Designing a nanobody against subunit F of the Nosema bombycis vacuolar proton pump

How can one binder satisfy a surface where charged and oily groups sit side by side? This site on subunit F of the Nosema bombycis vacuolar proton pump spans a helix and neighbouring loops, mixing acidic, polar and nonpolar side chains. Covering nonpolar surface is generally favorable, but stripping water from a polar group is costly unless a new partner replaces it. Every structure and binding effect here is computed, and none is measured.

The target sequence is: MPNKTQIGIIGDEDTLNGFMIAGIPHGPNLVQVSPSTHEDDLKTIFSTLVRMKGLSILLVSDFVSKKIKEEIEKHNSKELPFVFVIPSRNEGQKDEE

The starting nanobody is: QVQLVESGGGLVQAGGSLRLSCAASGRTLSSHVMAWFRQAPGKEREFVAAVTSGGSTYYADSVKGRFTISRDNAKNTVFLQMNSLKPEDTAVYYCAAGLSSNYVDVEEAYFYWGQGTQVTVSS

Computed backbone of the complex, before any changes:
């Protein structure tokens, strides 16, 4: 969209549904993932979305951010979009014992 | 690292058939949506067909009834059977992979792309 300041989201289904109910338009900028999504896919999705034209904010669920922490840190020191970590409904779920 | 490599392109007469293959490597993509896009000279890349991880298939109107997408997860390979080919089908055909069963016809929903294979349909 021209003159757009789009929001991107990488998160679980409940997170995406919550933002869409709150009025964020559905689109390819909203990428549904799960705790079982392969780490390499998460990195590729992240790199794709940060290069997406017109994106100023990228929201990343907490469980995703833990897996791509270095990619986020490298990006945040340089350019738009601003990347923010948001809590997810699976926040209390352990990834390891 | 995931790589997609297309094969099976070539020159064929109108009315003929070709079968394209897309071999994935690096890891198994059985949980991904796989798709074919094509780009003719001087035109935008356009959607051709997709198959979801659950096996649902989708086709552009221009190829419906003539093209069939399928996948073989054991071989980590996606196929495009192209029948009743027309000169208008001449293009570079690209294999792509993504995660969303929504937006299967939107190229921005795909995160992995092959380098493409040329299909030329002569009259």
């Amino acid at each position: 969209m021209p003159n757009k300041t789009q929001i991107g989201i990488i998160g679980d289904e409940d997170t995406l549904n919550g933002f869409m109910i709150a009025g964020i338009p559905h689109g390819p900028n909203l990428v549904q993932v799960s705790p079982s999504t392969h780490e390499d896919d998460l990195k590729t999705i992240f790199s794709t979305l940060v290069r997406m034209k017109g994106l100023s904010i990228l929201l990343v669920s907490d469980f995703v951010s833990k897996k791509i922490k270095e990619e986020i840190e490298k990006h945040n020191s340089k350019e738009l979009p601003f990347v923010f970590v948001i809590p997810s409904r699976n926040e209390g779920q352990k990834d390891e014992e | 690292q995931v790589q997609l490599v297309e094969s099976g392109g070539g020159l064929v007469q109108a009315g003929g058939s070709l079968r394209l293959s897309c071999a994935a490597s690096g890891r198994t993509l059985s949980s991904h949506v796989m798709a074919w896009f094509r780009q003719a000279p001087g035109k935008e890349r356009e959607f051709v067909a997709a198959v979801t991880s659950g096996g649902s298939t989708y086709y552009a109107d221009s190829v419906k009834g003539r093209f069939t997408i399928s996948r073989d997860n054991a071989k980590n390979t996606v196929f495009l059977q192209m029948n009743s080919l027309k000169p208008e089908d001449t293009a570079v055909y690209y294999c792509a992979a993504g995660l969303s069963s929504n937006y299967v016809d939107v190229e921005e929903a795909y995160f992995y792309w092959g380098q493409g294979t040329q299909v030329t349909v002569s009259s």

Residues are numbered sequentially along each chain, not by an antibody scheme. At the start, the binder's CDR1 loop supplies Arg27, which lies against target His38 and forms a salt bridge with target Asp41, and His32, which hydrogen-bonds to the same aspartate. From CDR3, Tyr103 and Glu108 meet the target loop around Pro28, while Phe111 and Tyr112 meet the helix. Each trial mutates the current lead, the best design so far, and is compared with it.

1. What happens when the binder's CDR3 takes leucine 99 to glutamine and tyrosine 112 to serine? Predicted binding is greatly reduced. Leu99 only grazes target Val33, Thr37, Asp41 and Ile45, but Tyr112 rests against target Asp41 and Thr44 and hydrogen-bonds to both. Serine keeps a hydroxyl with much less reach, which may matter. The variant cannot be placed reliably on the target, and the two effects cannot be separated.

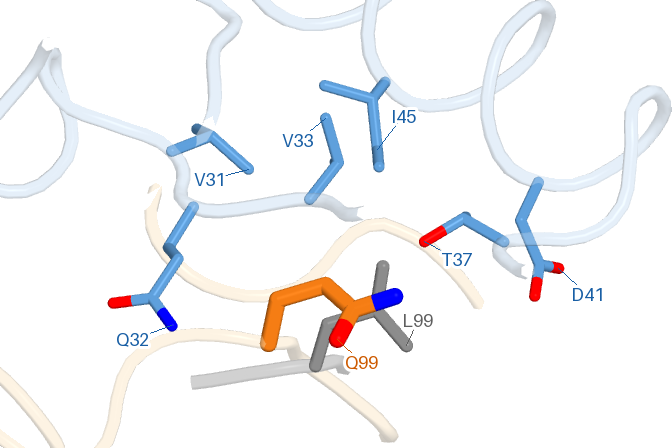
Binder leucine 99 to glutamine near target Val31, Gln32, Val33, Thr37, Asp41 and Ile45, with the old side chain gray, the new one orange and target residues blue. In every panel, a dashed line is a polar contact in that particular model; the text follows the consensus of the predictions, so the two can differ.

2. How does the binder fare with asparagine 102 to phenylalanine and tyrosine 103 to arginine? The pair is expected to hurt. Tyr103 covers target His26, Gly27 and Pro28, hydrogen-bonding to His26 and the Gly27 backbone, whereas Arg103 finds no lasting contact. Phe102 spreads over those same residues, where Asn102 merely brushes His26. A ring next door apparently does not make up for the change at 103.

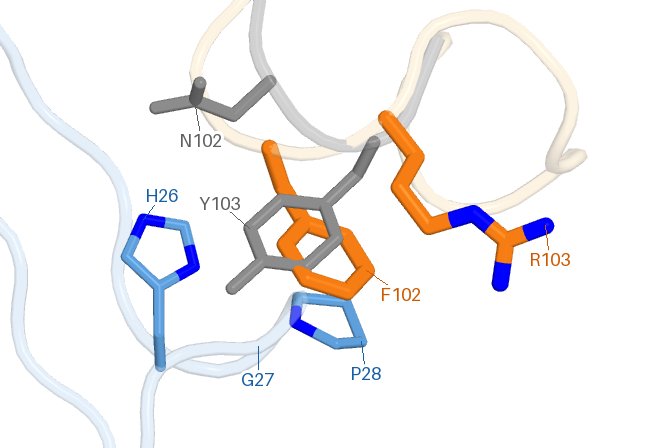
Binder asparagine 102 to phenylalanine and tyrosine 103 to arginine, beside target His26, Gly27 and Pro28.

3. What does phenylalanine 111 to valine do in CDR3? It is predicted to weaken binding. The ring lies against target Val31, Ile45 and Thr48. Valine keeps the last two and adds Thr44 but no longer reaches Val31, so it probably covers less nonpolar surface. A new hydrogen bond from binder Arg27 to target His38 does not offset the change.

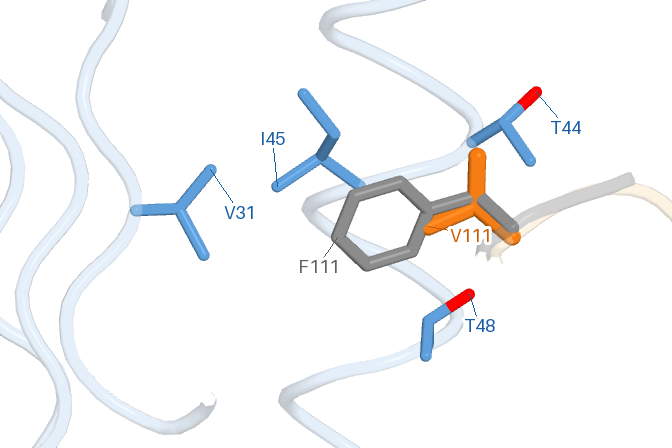
Binder phenylalanine 111 to valine, with target Val31, Thr44, Ile45 and Thr48.

4. Suppose the binder combines arginine 27 to asparagine with phenylalanine 111 to tyrosine? It is much less likely to bind, by the model, and no dependable bound structure emerges. Asparagine lacks the charge for a salt bridge with target Asp41, and tyrosine brings a hydroxyl toward the largely nonpolar patch at target Val31 and Ile45. Either could be responsible.

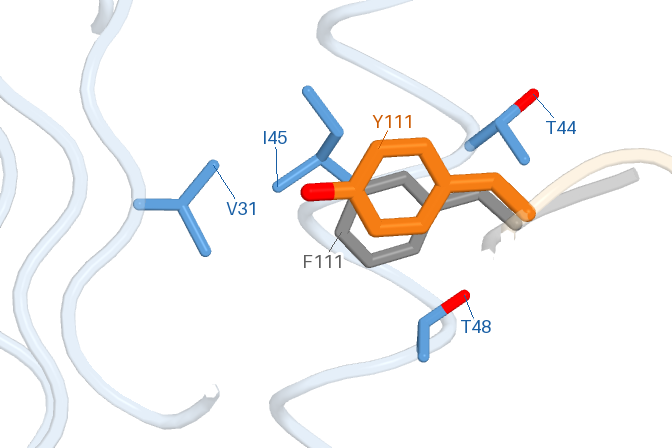
Binder phenylalanine 111 to tyrosine, with target Val31, Thr44, Ile45 and Thr48.

5. What about phenylalanine 111 to histidine alone? Predicted binding is reduced. The binder's smaller, more polar ring touches target Thr44 and Ile45 but gives up Val31 and Thr48. Like valine, it seems to surrender nonpolar contact without forming a hydrogen bond of its own in return.

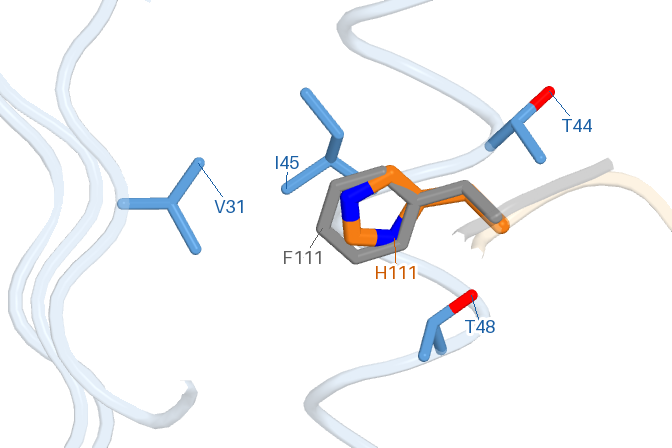
Binder phenylalanine 111 to histidine, with target Val31, Thr44, Ile45 and Thr48.

6. How does leucine 99 to arginine play out in CDR3? It is expected to hurt. Although leucine sits near target Asp41, the arginine forms no salt bridge there and instead hydrogen-bonds to the backbone of target Gln32. A long, charged side chain may fit poorly in a space bordered by target Val33 and Ile45.

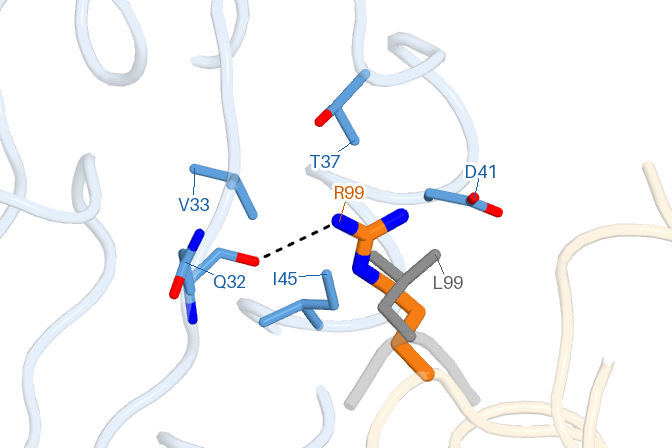
Binder leucine 99 to arginine, among target Gln32, Val33, Thr37, Asp41 and Ile45.

7. What follows from tyrosine 103 to phenylalanine, which removes a hydroxyl from the binder? Predicted binding is improved, and this variant becomes the current lead. The ring still covers target His26, Gly27 and Pro28, although the hydrogen bonds to His26 and the Gly27 backbone disappear. Those bonds may not repay the cost of taking the hydroxyl out of water, leaving ring contact as the useful part.

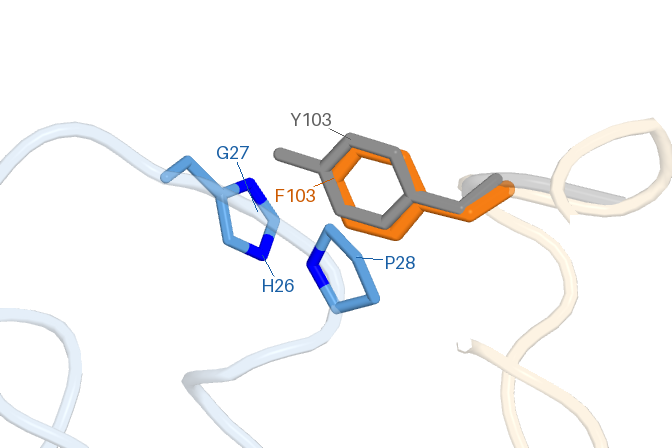
Binder tyrosine 103 to phenylalanine, against target His26, Gly27 and Pro28.

8. With Phe103 carried forward, what do serine 100 to asparagine and alanine 109 to serine bring to CDR3? They are predicted to weaken binding. Ser100 has no persistent partner, while Asn100 skims target Gly27, Pro28 and Leu30. Position 109 grazes target Pro28 either way, and binder Phe111 gains contact with target Thr44. These small shifts do not explain the result.

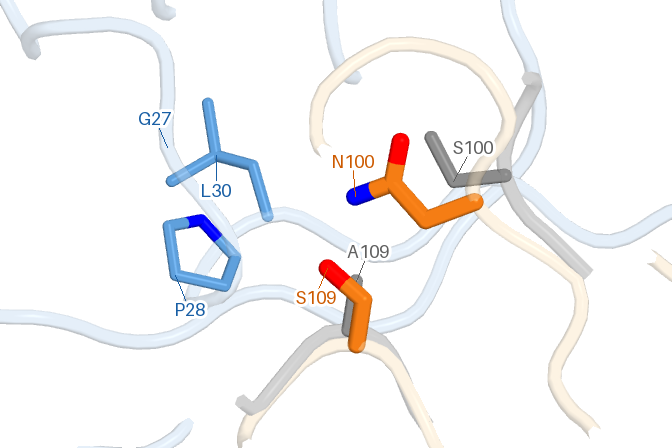
Binder serine 100 to asparagine and alanine 109 to serine, near target Gly27, Pro28 and Leu30.

9. What if the binder pairs alanine 109 to phenylalanine with phenylalanine 111 to histidine? Predicted binding falls sharply, and the model cannot settle on a complex. His111 is already unfavorable alone in trial 5. A bulky ring at 109, where alanine just reaches target Pro28, might add crowding, but its share is unknown.

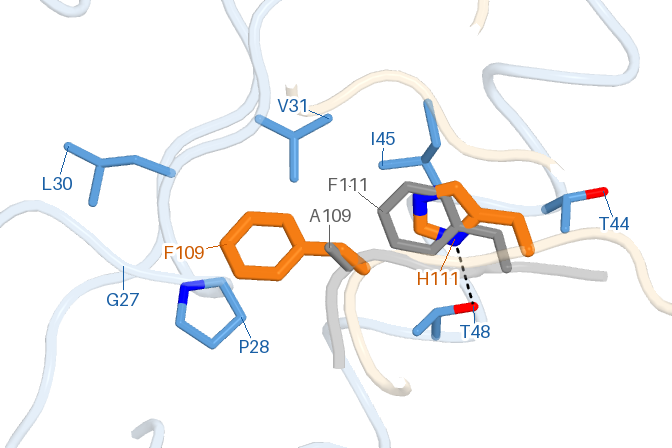
Binder alanine 109 to phenylalanine and phenylalanine 111 to histidine, with target Gly27, Pro28, Leu30, Val31, Thr44, Ile45 and Thr48.

10. How do arginine 27 to tyrosine in CDR1 and tyrosine 112 to valine in CDR3 fare together? They are expected to hurt badly, and the binder's placement becomes uncertain. In the current lead both positions engage target Asp41, one through a salt bridge and one through a hydrogen bond. Tyr27 has no charge and Val112 no side-chain donor, so the aspartate plausibly loses support from both loops.

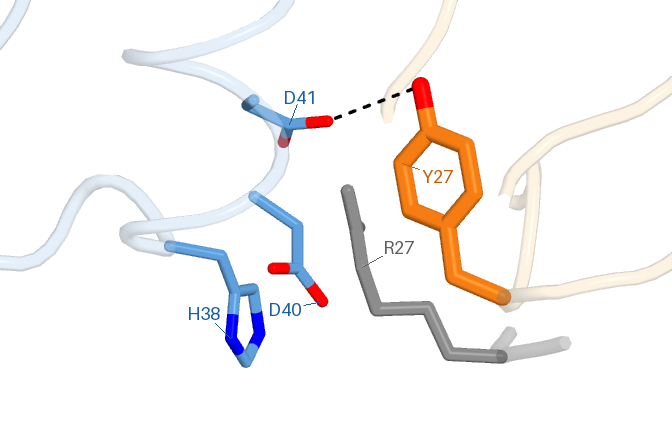
Binder arginine 27 to tyrosine, near target His38, Asp40 and Asp41.

11. And the binder mutations arginine 27 to lysine and tyrosine 112 to leucine? Predicted binding is strongly reduced, with no trustworthy complex. Lysine keeps the positive charge but lacks arginine's flat, forked end for meeting target His38 and Asp41. Leucine offers bulk but cannot donate tyrosine's hydrogen bond to Asp41. Keeping charge and bulk is evidently insufficient, though either mutation could carry the loss.

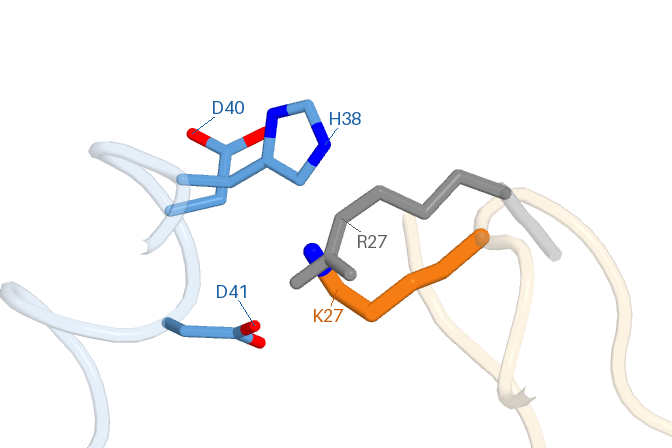
Binder arginine 27 to lysine, near target His38, Asp40 and Asp41.

12. What comes of glutamate 108 to leucine with phenylalanine 111 to asparagine in CDR3? The binder is much more likely to bind, by the model, and both mutations enter the current lead. Glu108 touches target Pro28 and Met52; leucine keeps these and adds Asn29 and Leu49, a mostly nonpolar setting that should suit it. Asn111 gives up target Val31 and Thr48, keeps Ile45, and hydrogen-bonds to Asp41 and Thr44. Binder Leu99 also settles against target Asp41, and binder Tyr112 gains a hydrogen bond to target Asp40. This trial alone cannot divide the credit.

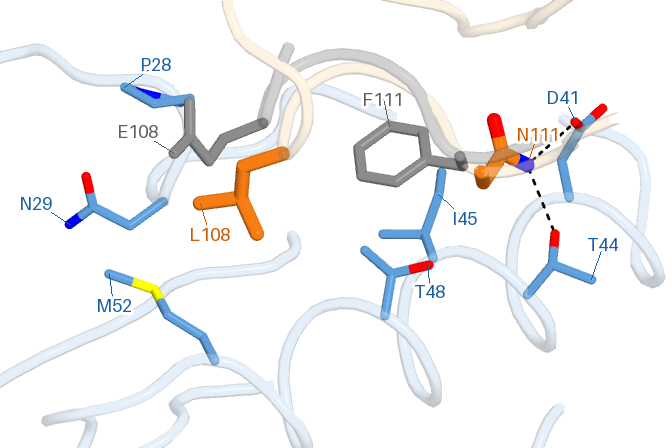
Binder glutamate 108 to leucine and phenylalanine 111 to asparagine, with target Pro28, Asn29, Asp41, Thr44, Ile45, Thr48 and Met52.

13. What is the effect of leucine 108 to phenylalanine in the binder? It is predicted to weaken binding greatly. The ring leaves target Pro28, Asn29 and Leu49 and lies against Thr48, Arg51 and Met52. It seems too large or rigid for the niche between loop and helix, so shape appears to count alongside hydrophobicity.

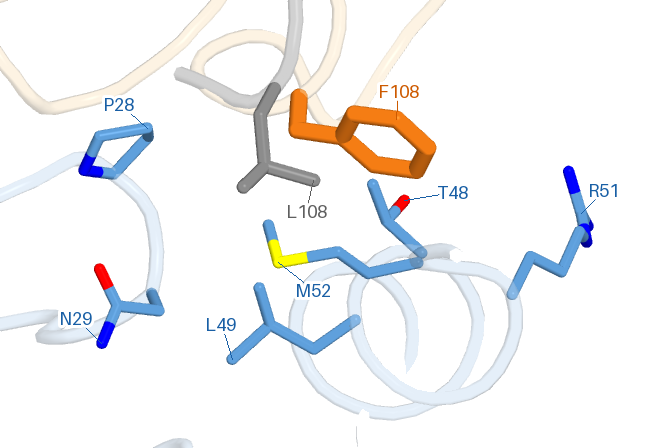
Binder leucine 108 to phenylalanine, with target Pro28, Asn29, Thr48, Leu49, Arg51 and Met52.

14. What if leucine 108 to glutamate restores the binder's original residue? Predicted binding is greatly reduced. Glutamate keeps target Pro28 and Met52 but loses Asn29 and Leu49. Binder Asn111 trades its hydrogen bonds to target Asp41 and Thr44 for one to Thr48, and binder Tyr112 switches a bond from target Asp40 to Thr44. This isolates Leu108 as important alongside Asn111, perhaps because it positions CDR3 for those polar contacts.

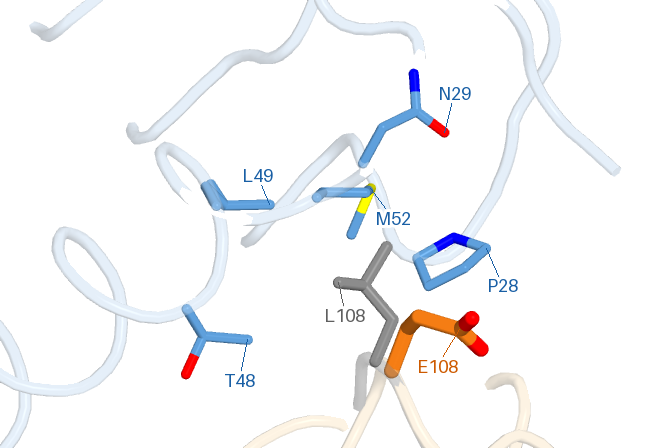
Binder leucine 108 to glutamate, with target Pro28, Asn29, Thr48, Leu49 and Met52.

15. How does leucine 99 to arginine behave in the current lead? It is expected to hurt severely, and the binder finds no reliable position. Leu99 now fits against target Asp41 and Ile45. That closer fit may leave even less room for arginine than in trial 6.

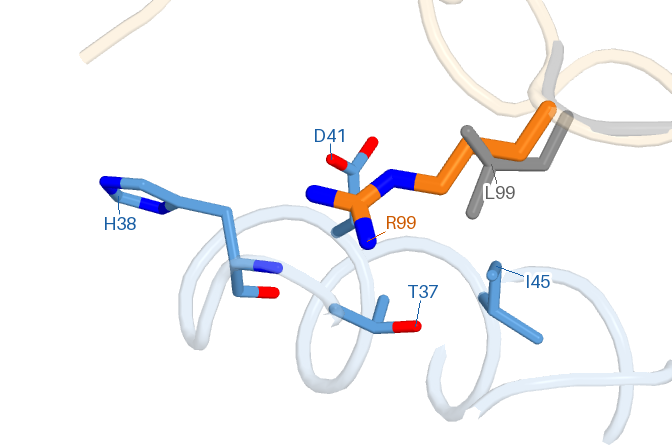
Binder leucine 99 to arginine, laid onto the earlier design's pose, with target Thr37, His38, Asp41 and Ile45.

16. What do asparagine 111 to threonine and tyrosine 112 to glycine do to the binder? They make it far less likely to bind, by the model, and its bound arrangement is unresolved. Threonine is shorter than the asparagine that bonds to target Asp41 and Thr44. Glycine removes the side chain at 112, a position that bonds to target Asp40 and Asp41. Together they probably undo much of the polar network on the helix.

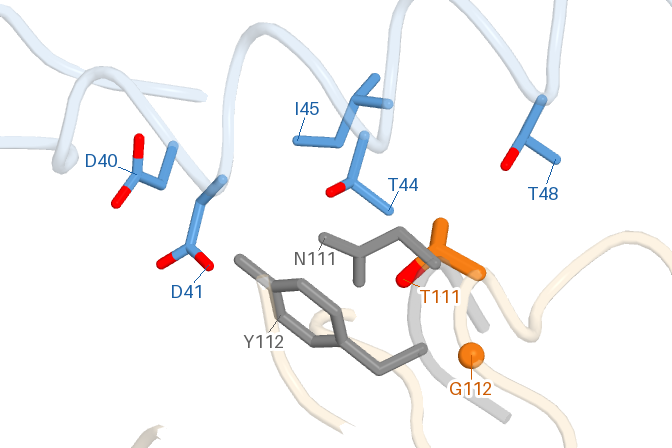
Binder asparagine 111 to threonine and tyrosine 112 to glycine, with target Asp40, Asp41, Thr44, Ile45 and Thr48.

17. What happens with asparagine 102 to aspartate and asparagine 111 to tyrosine in CDR3? Predicted binding drops steeply. Position 102 touches target His26 either way. Tyr111 lies against target Thr44, Ile45 and Thr48 but lacks asparagine's hydrogen bonds. Binder Leu108 also loses target Asn29, and binder Tyr112 its bond to target Asp40. The ring may be displacing its neighbours, though the new charge at 102 could contribute.

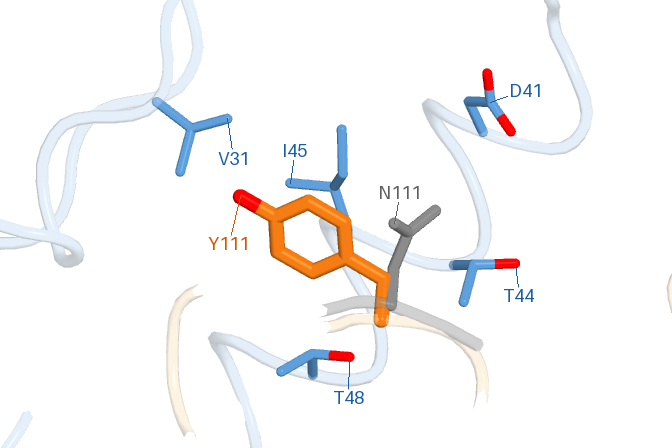
Binder asparagine 111 to tyrosine, with target Val31, Asp41, Thr44, Ile45 and Thr48.

The best design comes from trial 12 and carries tyrosine 103 to phenylalanine, glutamate 108 to leucine and phenylalanine 111 to asparagine. Its predicted binding is much improved over the start, and its interface is modelled with confidence.

Its sequence is: QVQLVESGGGLVQAGGSLRLSCAASGRTLSSHVMAWFRQAPGKEREFVAAVTSGGSTYYADSVKGRFTISRDNAKNTVFLQMNSLKPEDTAVYYCAAGLSSNFVDVELAYNYWGQGTQVTVSS

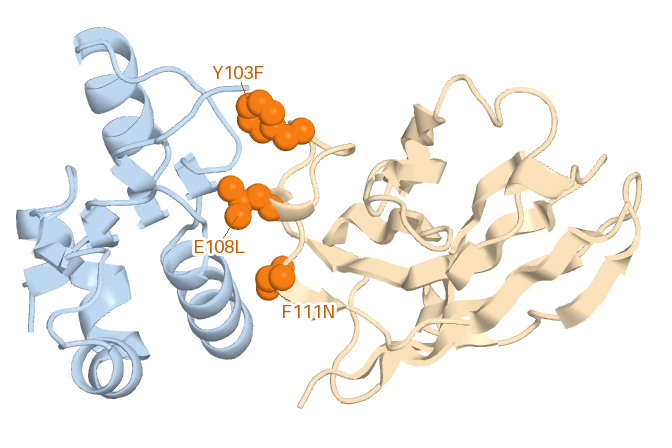
The whole final complex, with the target pale blue, the binder pale orange and the side chains that differ from the start as orange spheres.

What does this target want from a binder? On the target's loop, the predictions favor nonpolar side chains of the right shape: binder Phe103 over His26, Gly27 and Pro28, and binder Leu108 between Pro28 and Asn29 on one side and Leu49 and Met52 on the other. Binder Asn102 and Val106 add contact with target His26 and Pro28, respectively.

On the helix, they favor polar partners around target Asp41: a salt bridge from binder Arg27 and hydrogen bonds from binder His32, Asn111 and Tyr112, with Leu99 close by. Asn111 also bonds to target Thr44, and Tyr112 to target Asp40. Support for Asn111 depends on having Leu108, while Arg27 and Tyr112 are mutated only in pairs and His32 never, so their individual worth is uncertain.

In the binder, the predictions argue against arginine at 99, glutamate or phenylalanine at 108, valine or histidine in place of the original Phe111, and paired mutations that remove Arg27, Tyr112 or the ring at 103.